# Recognition of a Campylobacter immunity protein by a minibinder

The target was an Immunity protein 40 domain-containing protein from Campylobacter. Its binding site spread across several strands and their neighboring loops, mixing aliphatic and aromatic side chains with serines and acidic groups.

Target sequence: MIIDLDFINILPQSLLSTGIFLREKIGVYEIGWKFDDVIKVLDIIKEKEMMVLGGDVYELNGGEIIITYDSWSFSGSNFIKSFEKASEYINNYYKNNGDNFIYTLIVSNATK

Starting minibinder, 74 residues: DEAEKIMREVLEELSEKYGLRLSFEPLKIGEKEKPGYLVVVIENEENRMFVTINMQGKTKEDLKKQVEKQIEKF

The predicted pose of the binder on its target:
């Protein structure tokens, strides 16, 4: 099981370097970003006309990564609406909970 | 397979507890399954909700908490 190369390959190195790789600490094959960075990642996904099918929220606490059990999903076929759902969820989460969280994204090239 | 067995157990317990029809299917991206993810379907007589759940690194209790949190939104 590996991190999705189709997604990784569209990102500039500057955003990859700000990503937090979850595999070693909690066994999750995903990259998480803090709010300011995940918003930039979402903009690139939208620019590439890719879908965001959902994502998960993890808490950062003293060098540890803690499962929050908070997530969102999108089941439609419109990539603009998938971006809007993800952006709305993450913005609201940040507004309500602050900046000690990271967000992982499920990204698809397939347009449905 | 092992993750699917665990999720089946979770959904059987929660279906009885909440009186809901709970099922799951693999997450597909195009023709390929995305490993480590399942789509849980939460439904009653009137409504249906699809929830994508990352199975990776989660115990049965983790999964139960996550599905319950989604049921609360249903």
């Amino acid at each position: 099981m590996i991190i999705d190369l189709d997604f990784i390959n569209i990102l500039p190195q500057s955003l990859l370097s700000t990503g937090i790789f979850l595999r070693e600490k909690i066994g999750v094959y995903e990259i998480g970003w803090k709010f300011d960075d995940v918003i930039k990642v979402l903009d690139i996904i939208k620019e590439k006309e890719m879908m965001v099918l959902g994502g998960d929220v993890y808490e950062l606490n003293g060098g540890e990564i803690i499962i929050t059990y908070d997530s969102w999903s999108f089941s439609g076929s419109n990539f603009i609406k998938s971006f809007e759902k993800a952006s709305e969820y993450i913005n609201n989460y940040y507004k309500n909970n602050g900046d000690n969280f990271i967000y992982t994204l499920i990204v698809s090239n397939a347009t449905k | 397979d092992e993750a699917e067995k665990i999720m089946r157990e979770v959904l059987e317990e929660l279906s009885e507890k909440y009186g809901l029809r709970l099922s799951f299917e693999p997450l597909k991206i195009g023709e390929k399954e995305k490993p480590g993810y399942l789509v849980v379907v939460i439904e009653n007589e009137e409504n249906r909700m699809f929830v994508t759940i990352n199975m990776q690194g989660k115990t049965k209790e983790d999964l139960k908490k996550q599905v319950e949190k989604q049921i609360e939104k249903f």

All structures and binding effects described here were computed, and none was measured. Each mutant carried one swap in the binder and was compared with the current lead, initially the starting design.

## Around the target's Glu30

Gly36→Tyr seemed to diminish predicted affinity. The loop glycine had only grazed target Met1, and tyrosine found no lasting partner. Although contacts formed elsewhere, several were lost, including the salt bridge from binder Lys34 to target Glu30. The bulky ring may have displaced the loop.

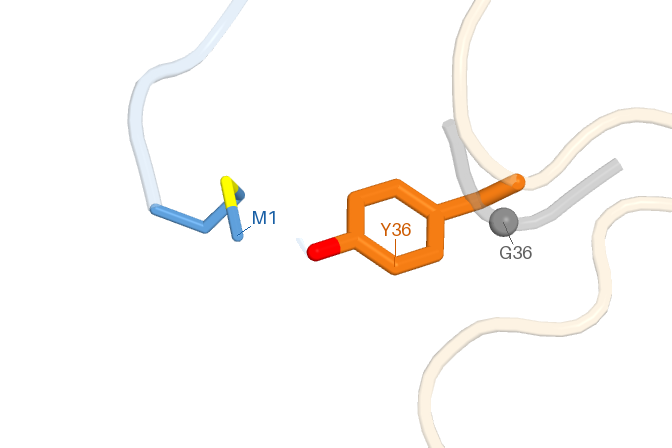
Gly36→Tyr is shown near target Met1, with the old side chain gray, the new one orange and the target's residues blue. The close-ups each come from a single predicted structure, whose polar contacts are dashed; only those that persist from model to model count as bonds in the text.

Under Asn54→Tyr, modelled affinity for the target went down sharply. Asparagine, on the binder's third strand, had lightly touched target Val28, Glu30, Asp56 and Tyr58. Tyrosine pressed against target Val28, Tyr29 and Glu30 and hydrogen-bonded to the Tyr29 backbone. This apparently came at its neighbors' expense: binder Gln56 lost its hold on target Val28 and the Tyr29 backbone, and binder Lys34 left target Glu30 for Asp4.

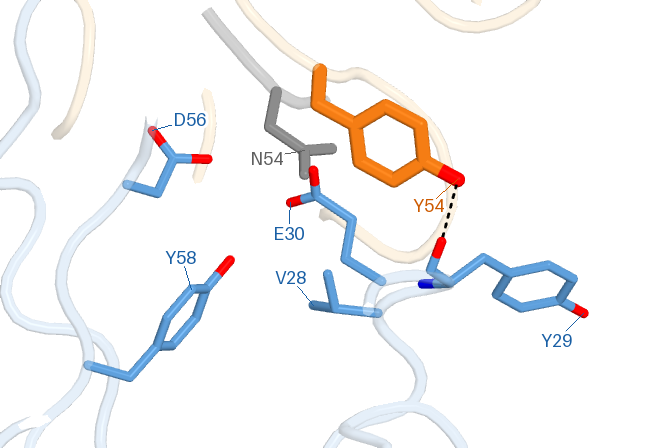
Asn54→Tyr is shown with target Val28, Tyr29, Glu30, Asp56 and Tyr58.

Once Tyr37→Arg was made, the binder was predicted to grip the target far more loosely than the current lead did. This second-strand tyrosine had hydrogen-bonded to target Glu30 and rested against Ile106. Arginine kept the latter contact and formed salt bridges with target Glu30 and Asp56, but binder Lys34 again switched to target Asp4. The two positive side chains may have competed for one carboxylate.

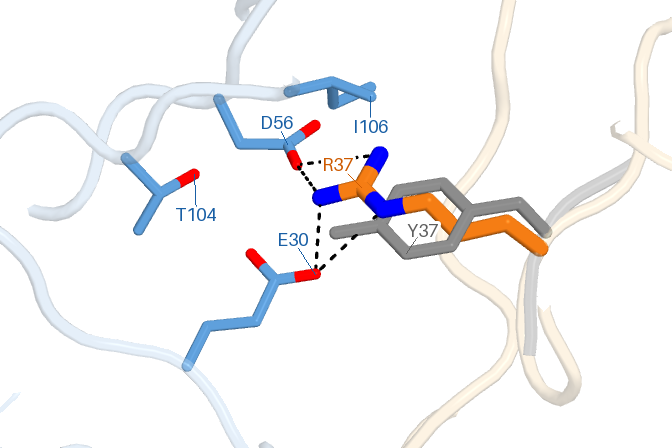
Tyr37→Arg is shown with target Glu30, Asp56, Thr104 and Ile106.

## The binder's second helix and Gly36 loop

Mutant Asp62→Ala showed diminished binding in the prediction. On the second helix, aspartate had both leaned against target Tyr69 and hydrogen-bonded to it. Alanine retained only the packing, which suggested that the polar bond mattered.

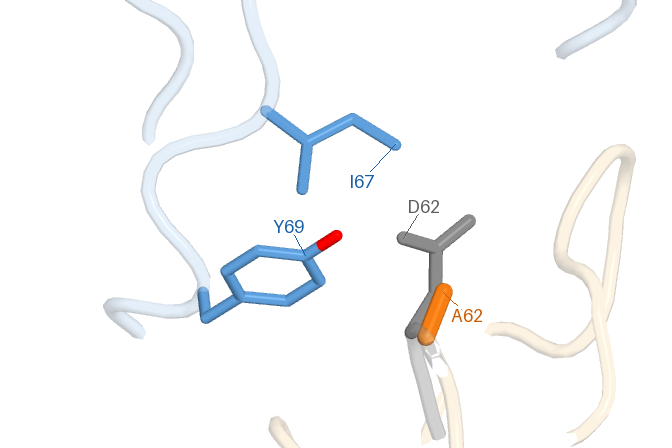
Asp62→Ala is shown with target Ile67 and Tyr69.

Carrying Lys73→Tyr, the binder formed a computed interaction that roughly matched that of the current lead. Near the end of the same helix, lysine had just reached target Ser71 and Tyr89. The aromatic replacement made no stable contact and was not kept.

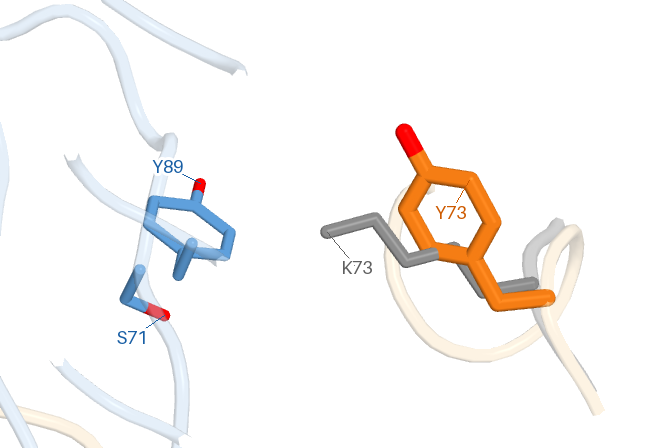
Lys73→Tyr is shown with target Ser71 and Tyr89.

Per the model, Gly36→Met probably lowered affinity for the target. Where glycine had skimmed target Met1, methionine lay against Ile2. Binder Lys34, however, lost both target Glu30 and Ile106. Both replacements of this glycine had thus broken the same salt bridge, suggesting that the loop needed its small size or backbone freedom.

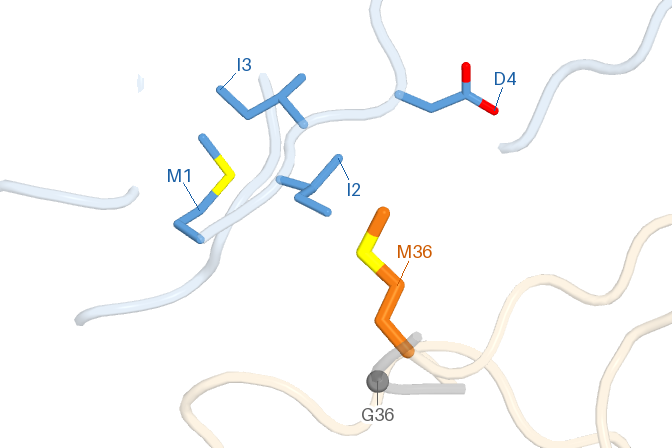
Gly36→Met is shown with target Met1, Ile2, Ile3 and Asp4.

## The strand beside the target's Ser73

Phe50→Pro seemed to enhance predicted affinity, and this mutant replaced the starting design as the current lead. At this third-strand position, both residues made only glancing contact with target Ser73 and Ser75. Proline restricts backbone motion, but the contacts did not explain the gain.

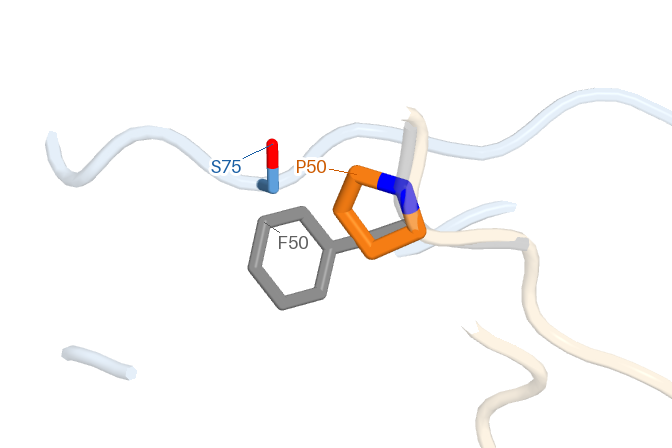
Phe50→Pro is shown near target Ser75.

Under Thr52→Ile, computed affinity went up, and the swap was carried forward. Isoleucine preserved threonine's backbone hydrogen bond to target Ser73 and its contact with Ile106, while also reaching Leu53. Binder Tyr37 settled against target Glu30 as well. Threonine and isoleucine are both β-branched and suit strands, but the larger, nonpolar side chain probably fitted this aliphatic patch better.

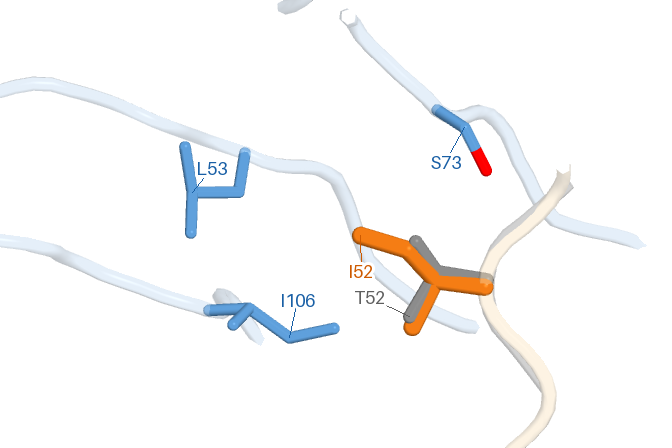
Thr52→Ile is shown with target Leu53, Ser73 and Ile106.

Once Val51→Leu was made, the binder was expected to hold the target more loosely than the current lead did. Neither strand residue did more than brush target Ser73. Binder Gln70 and Lys73, however, lost the hydrogen bonds that both by then made to target Ser71, so leucine's shape may have nudged the second helix.

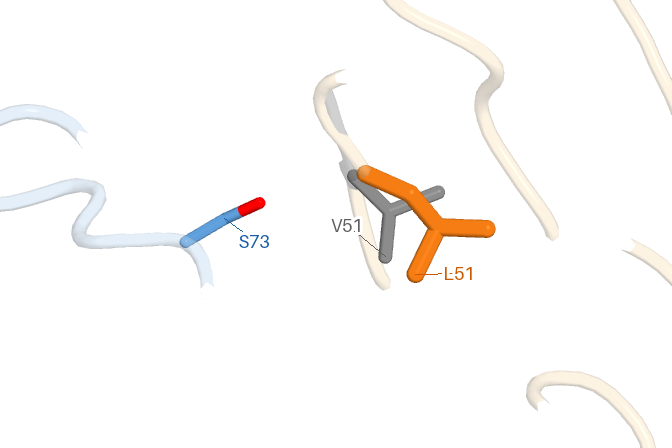
Val51→Leu is shown beside target Ser73.

## Facing the target's loops

Mutant Gln56→Ser had weaker predicted binding. The loop glutamine had touched target Met1 and Val28 and hydrogen-bonded to the Tyr29 backbone. Serine kept that bond and lay against target Tyr29, but gave up the other two contacts. Binder Gly57 gained a backbone bond to target Gly27, while binder Lys58 left target Ile67. The shorter side chain probably sacrificed useful packing.

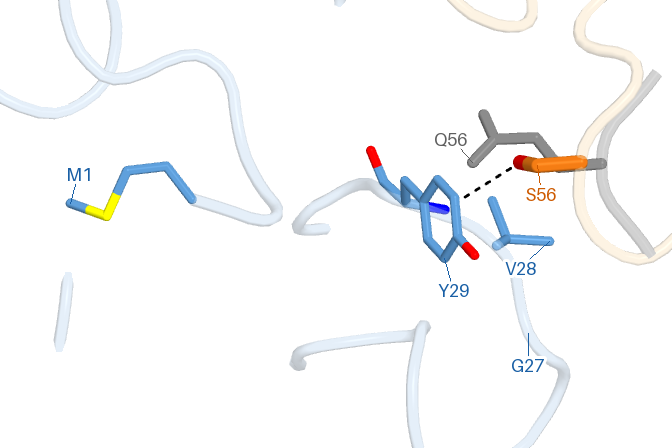
Gln56→Ser is shown with target Met1, Gly27, Val28 and Tyr29.

Carrying Asp62→Ser, the binder formed a weaker modelled interaction than the current lead. Like alanine at this helical position, serine touched target Tyr69 without reproducing aspartate's hydrogen bond. A small hydroxyl was apparently no substitute for the carboxylate.

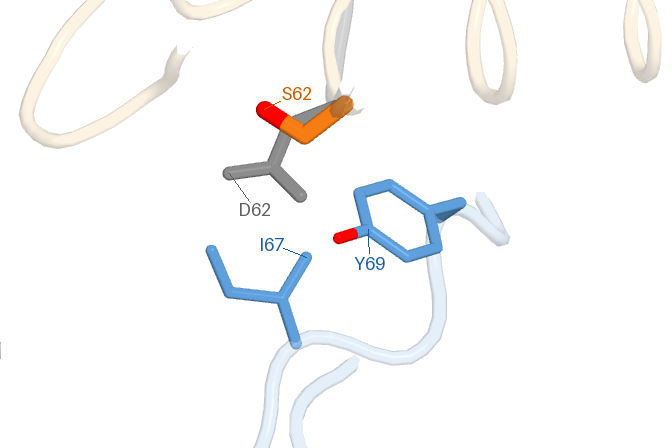
Asp62→Ser is shown with target Ile67 and Tyr69.

Per the model, Lys34→Asn probably lowered affinity by a large margin. Lysine had extended from its loop to pair with target Glu30 and lie against Ile106. The shorter, neutral asparagine held no persistent contact, and binder Tyr37 also stopped packing against target Glu30. Both charge and reach appeared to matter.

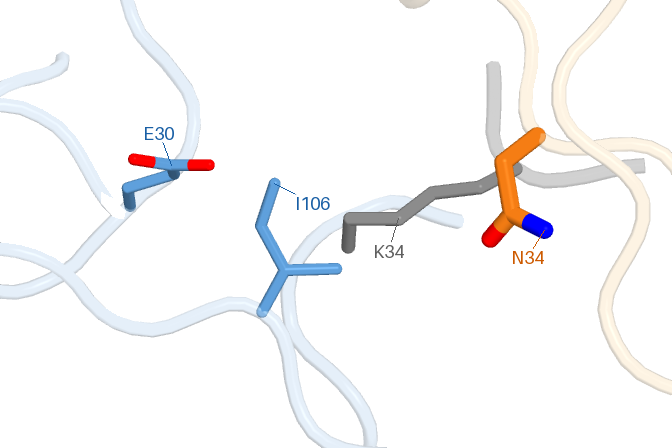
Lys34→Asn is shown with target Glu30 and Ile106.

Gln66→Leu seemed to raise computed affinity and became part of the current lead. From the second helix, glutamine had rested on target Tyr69 alone, whereas leucine also engaged Ile67. The wider nonpolar contact presumably outweighed two losses: the bond from binder Lys69 to the backbone of target Thr68, and the packing of binder Tyr37 against target Glu30.

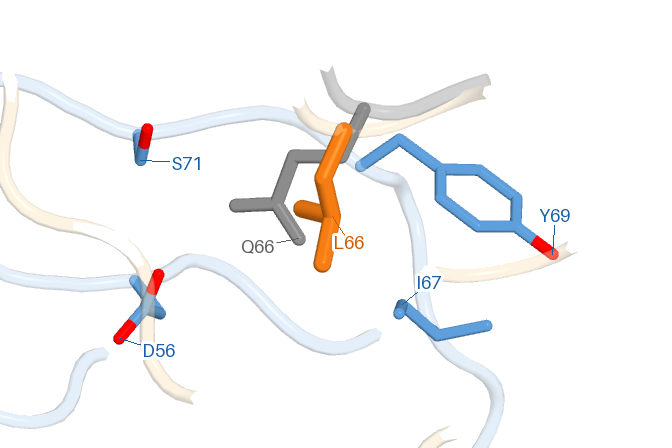
Gln66→Leu is shown with target Asp56, Ile67, Tyr69 and Ser71.

## Near the target's Met1, Gly27 and Ser73

Under Pro35→Val, predicted affinity held steady, and the current lead stood. The loop proline had leaned on target Met1, while valine had no consistent partner, so that contact appeared dispensable.

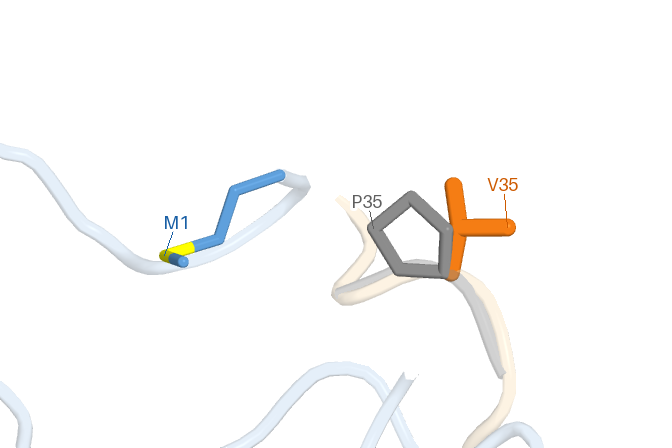
Pro35→Val is shown near target Met1.

Once Gly57→Lys was made, the modelled grip was about as tight as that of the current lead. The loop glycine had grazed target Ile26 and Gly27. Lysine packed against the latter, but binder Gln56 lost its packing on target Tyr29. These effects may have cancelled, and glycine stayed.

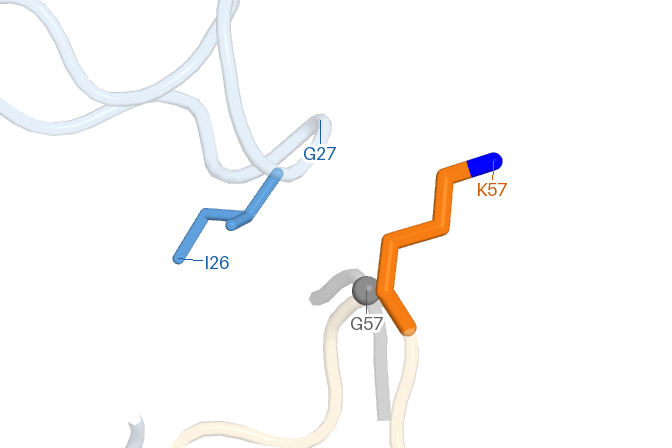
Gly57→Lys is shown with target Ile26 and Gly27.

Mutant Gln56→Met preserved computed binding and was not adopted. Methionine lost glutamine's contact with target Met1 and its hydrogen bond to the Tyr29 backbone, yet still covered Val28 and Tyr29. Together with the serine mutant, this suggested that reaching target Val28 mattered more than the hydrogen bond.

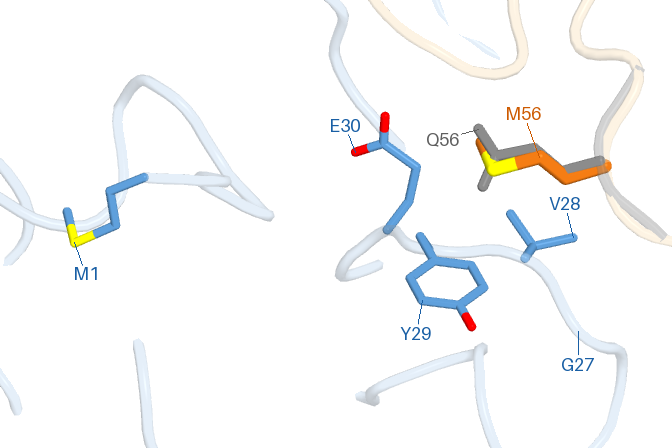
Gln56→Met is shown with target Met1, Gly27, Val28, Tyr29 and Glu30.

Carrying Gly57→Ser, the binder formed a predicted interaction on a par with that of the current lead, which remained unchanged. Serine turned glycine's faint contact with target Gly27 into packing and a hydrogen bond to its backbone, while binder Gln56 lost target Met1. The added bond brought no evident advantage.

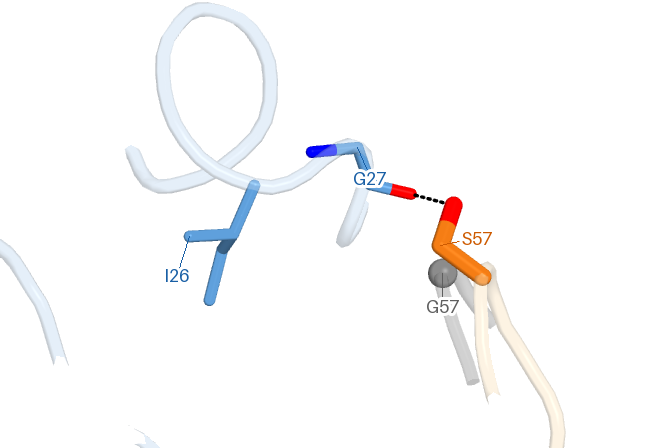
Gly57→Ser is shown with target Ile26 and Gly27.

Per the model, Val51→Glu probably did not alter affinity, and valine was retained. Glutamate hydrogen-bonded to target Ser73, which valine had scarcely reached, and binder Ile52 also packed against that serine. Unlike leucine, glutamate spared the bonds to target Ser71, which may explain why it was tolerated.

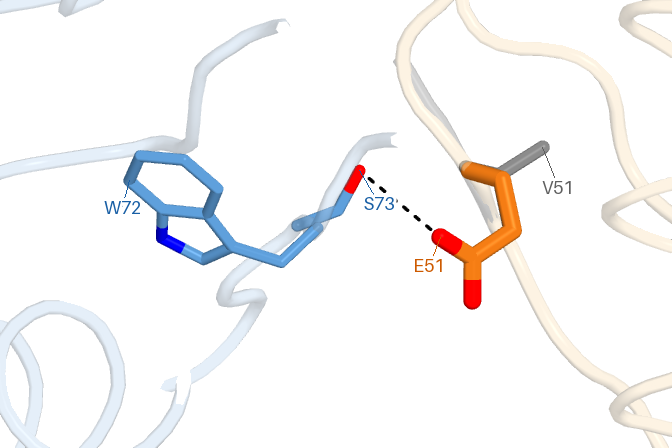
Val51→Glu is shown with target Trp72 and Ser73.

## The interface as a whole

The best design carried Phe50→Pro + Thr52→Ile + Gln66→Leu. It was predicted to bind far better than the starting design, and its interface was modelled with confidence.

Final sequence: DEAEKIMREVLEELSEKYGLRLSFEPLKIGEKEKPGYLVVVIENEENRMPVIINMQGKTKEDLKKLVEKQIEKF

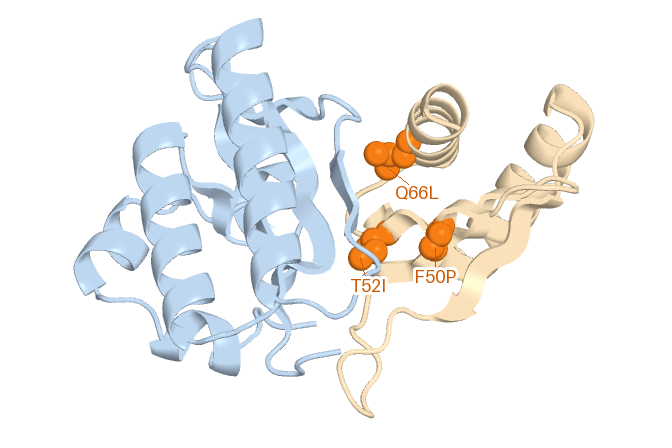
The final complex is shown with the target pale blue, the binder pale orange and the side chains that differ from the start as orange spheres.

The predictions favored aliphatic side chains opposite two nonpolar patches: binder Ile52 against target Leu53 and Ile106, and binder Leu66 against target Ile67 and Tyr69. They also preferred proline to phenylalanine at binder position 50, and a side chain at position 56 long enough to reach target Val28.

The favored polar contacts joined binder Lys34 and Tyr37 to target Glu30, binder Asp62 to target Tyr69, and binder Gln70 and Lys73 to target Ser71. Within the binder, the predictions argued against bulky residues at positions 36 and 54, arginine at 37, leucine at 51, and shorter side chains at 34, 56 and 62. Every mutant that broke the salt bridge to target Glu30 was predicted to bind worse, whatever new contacts it made.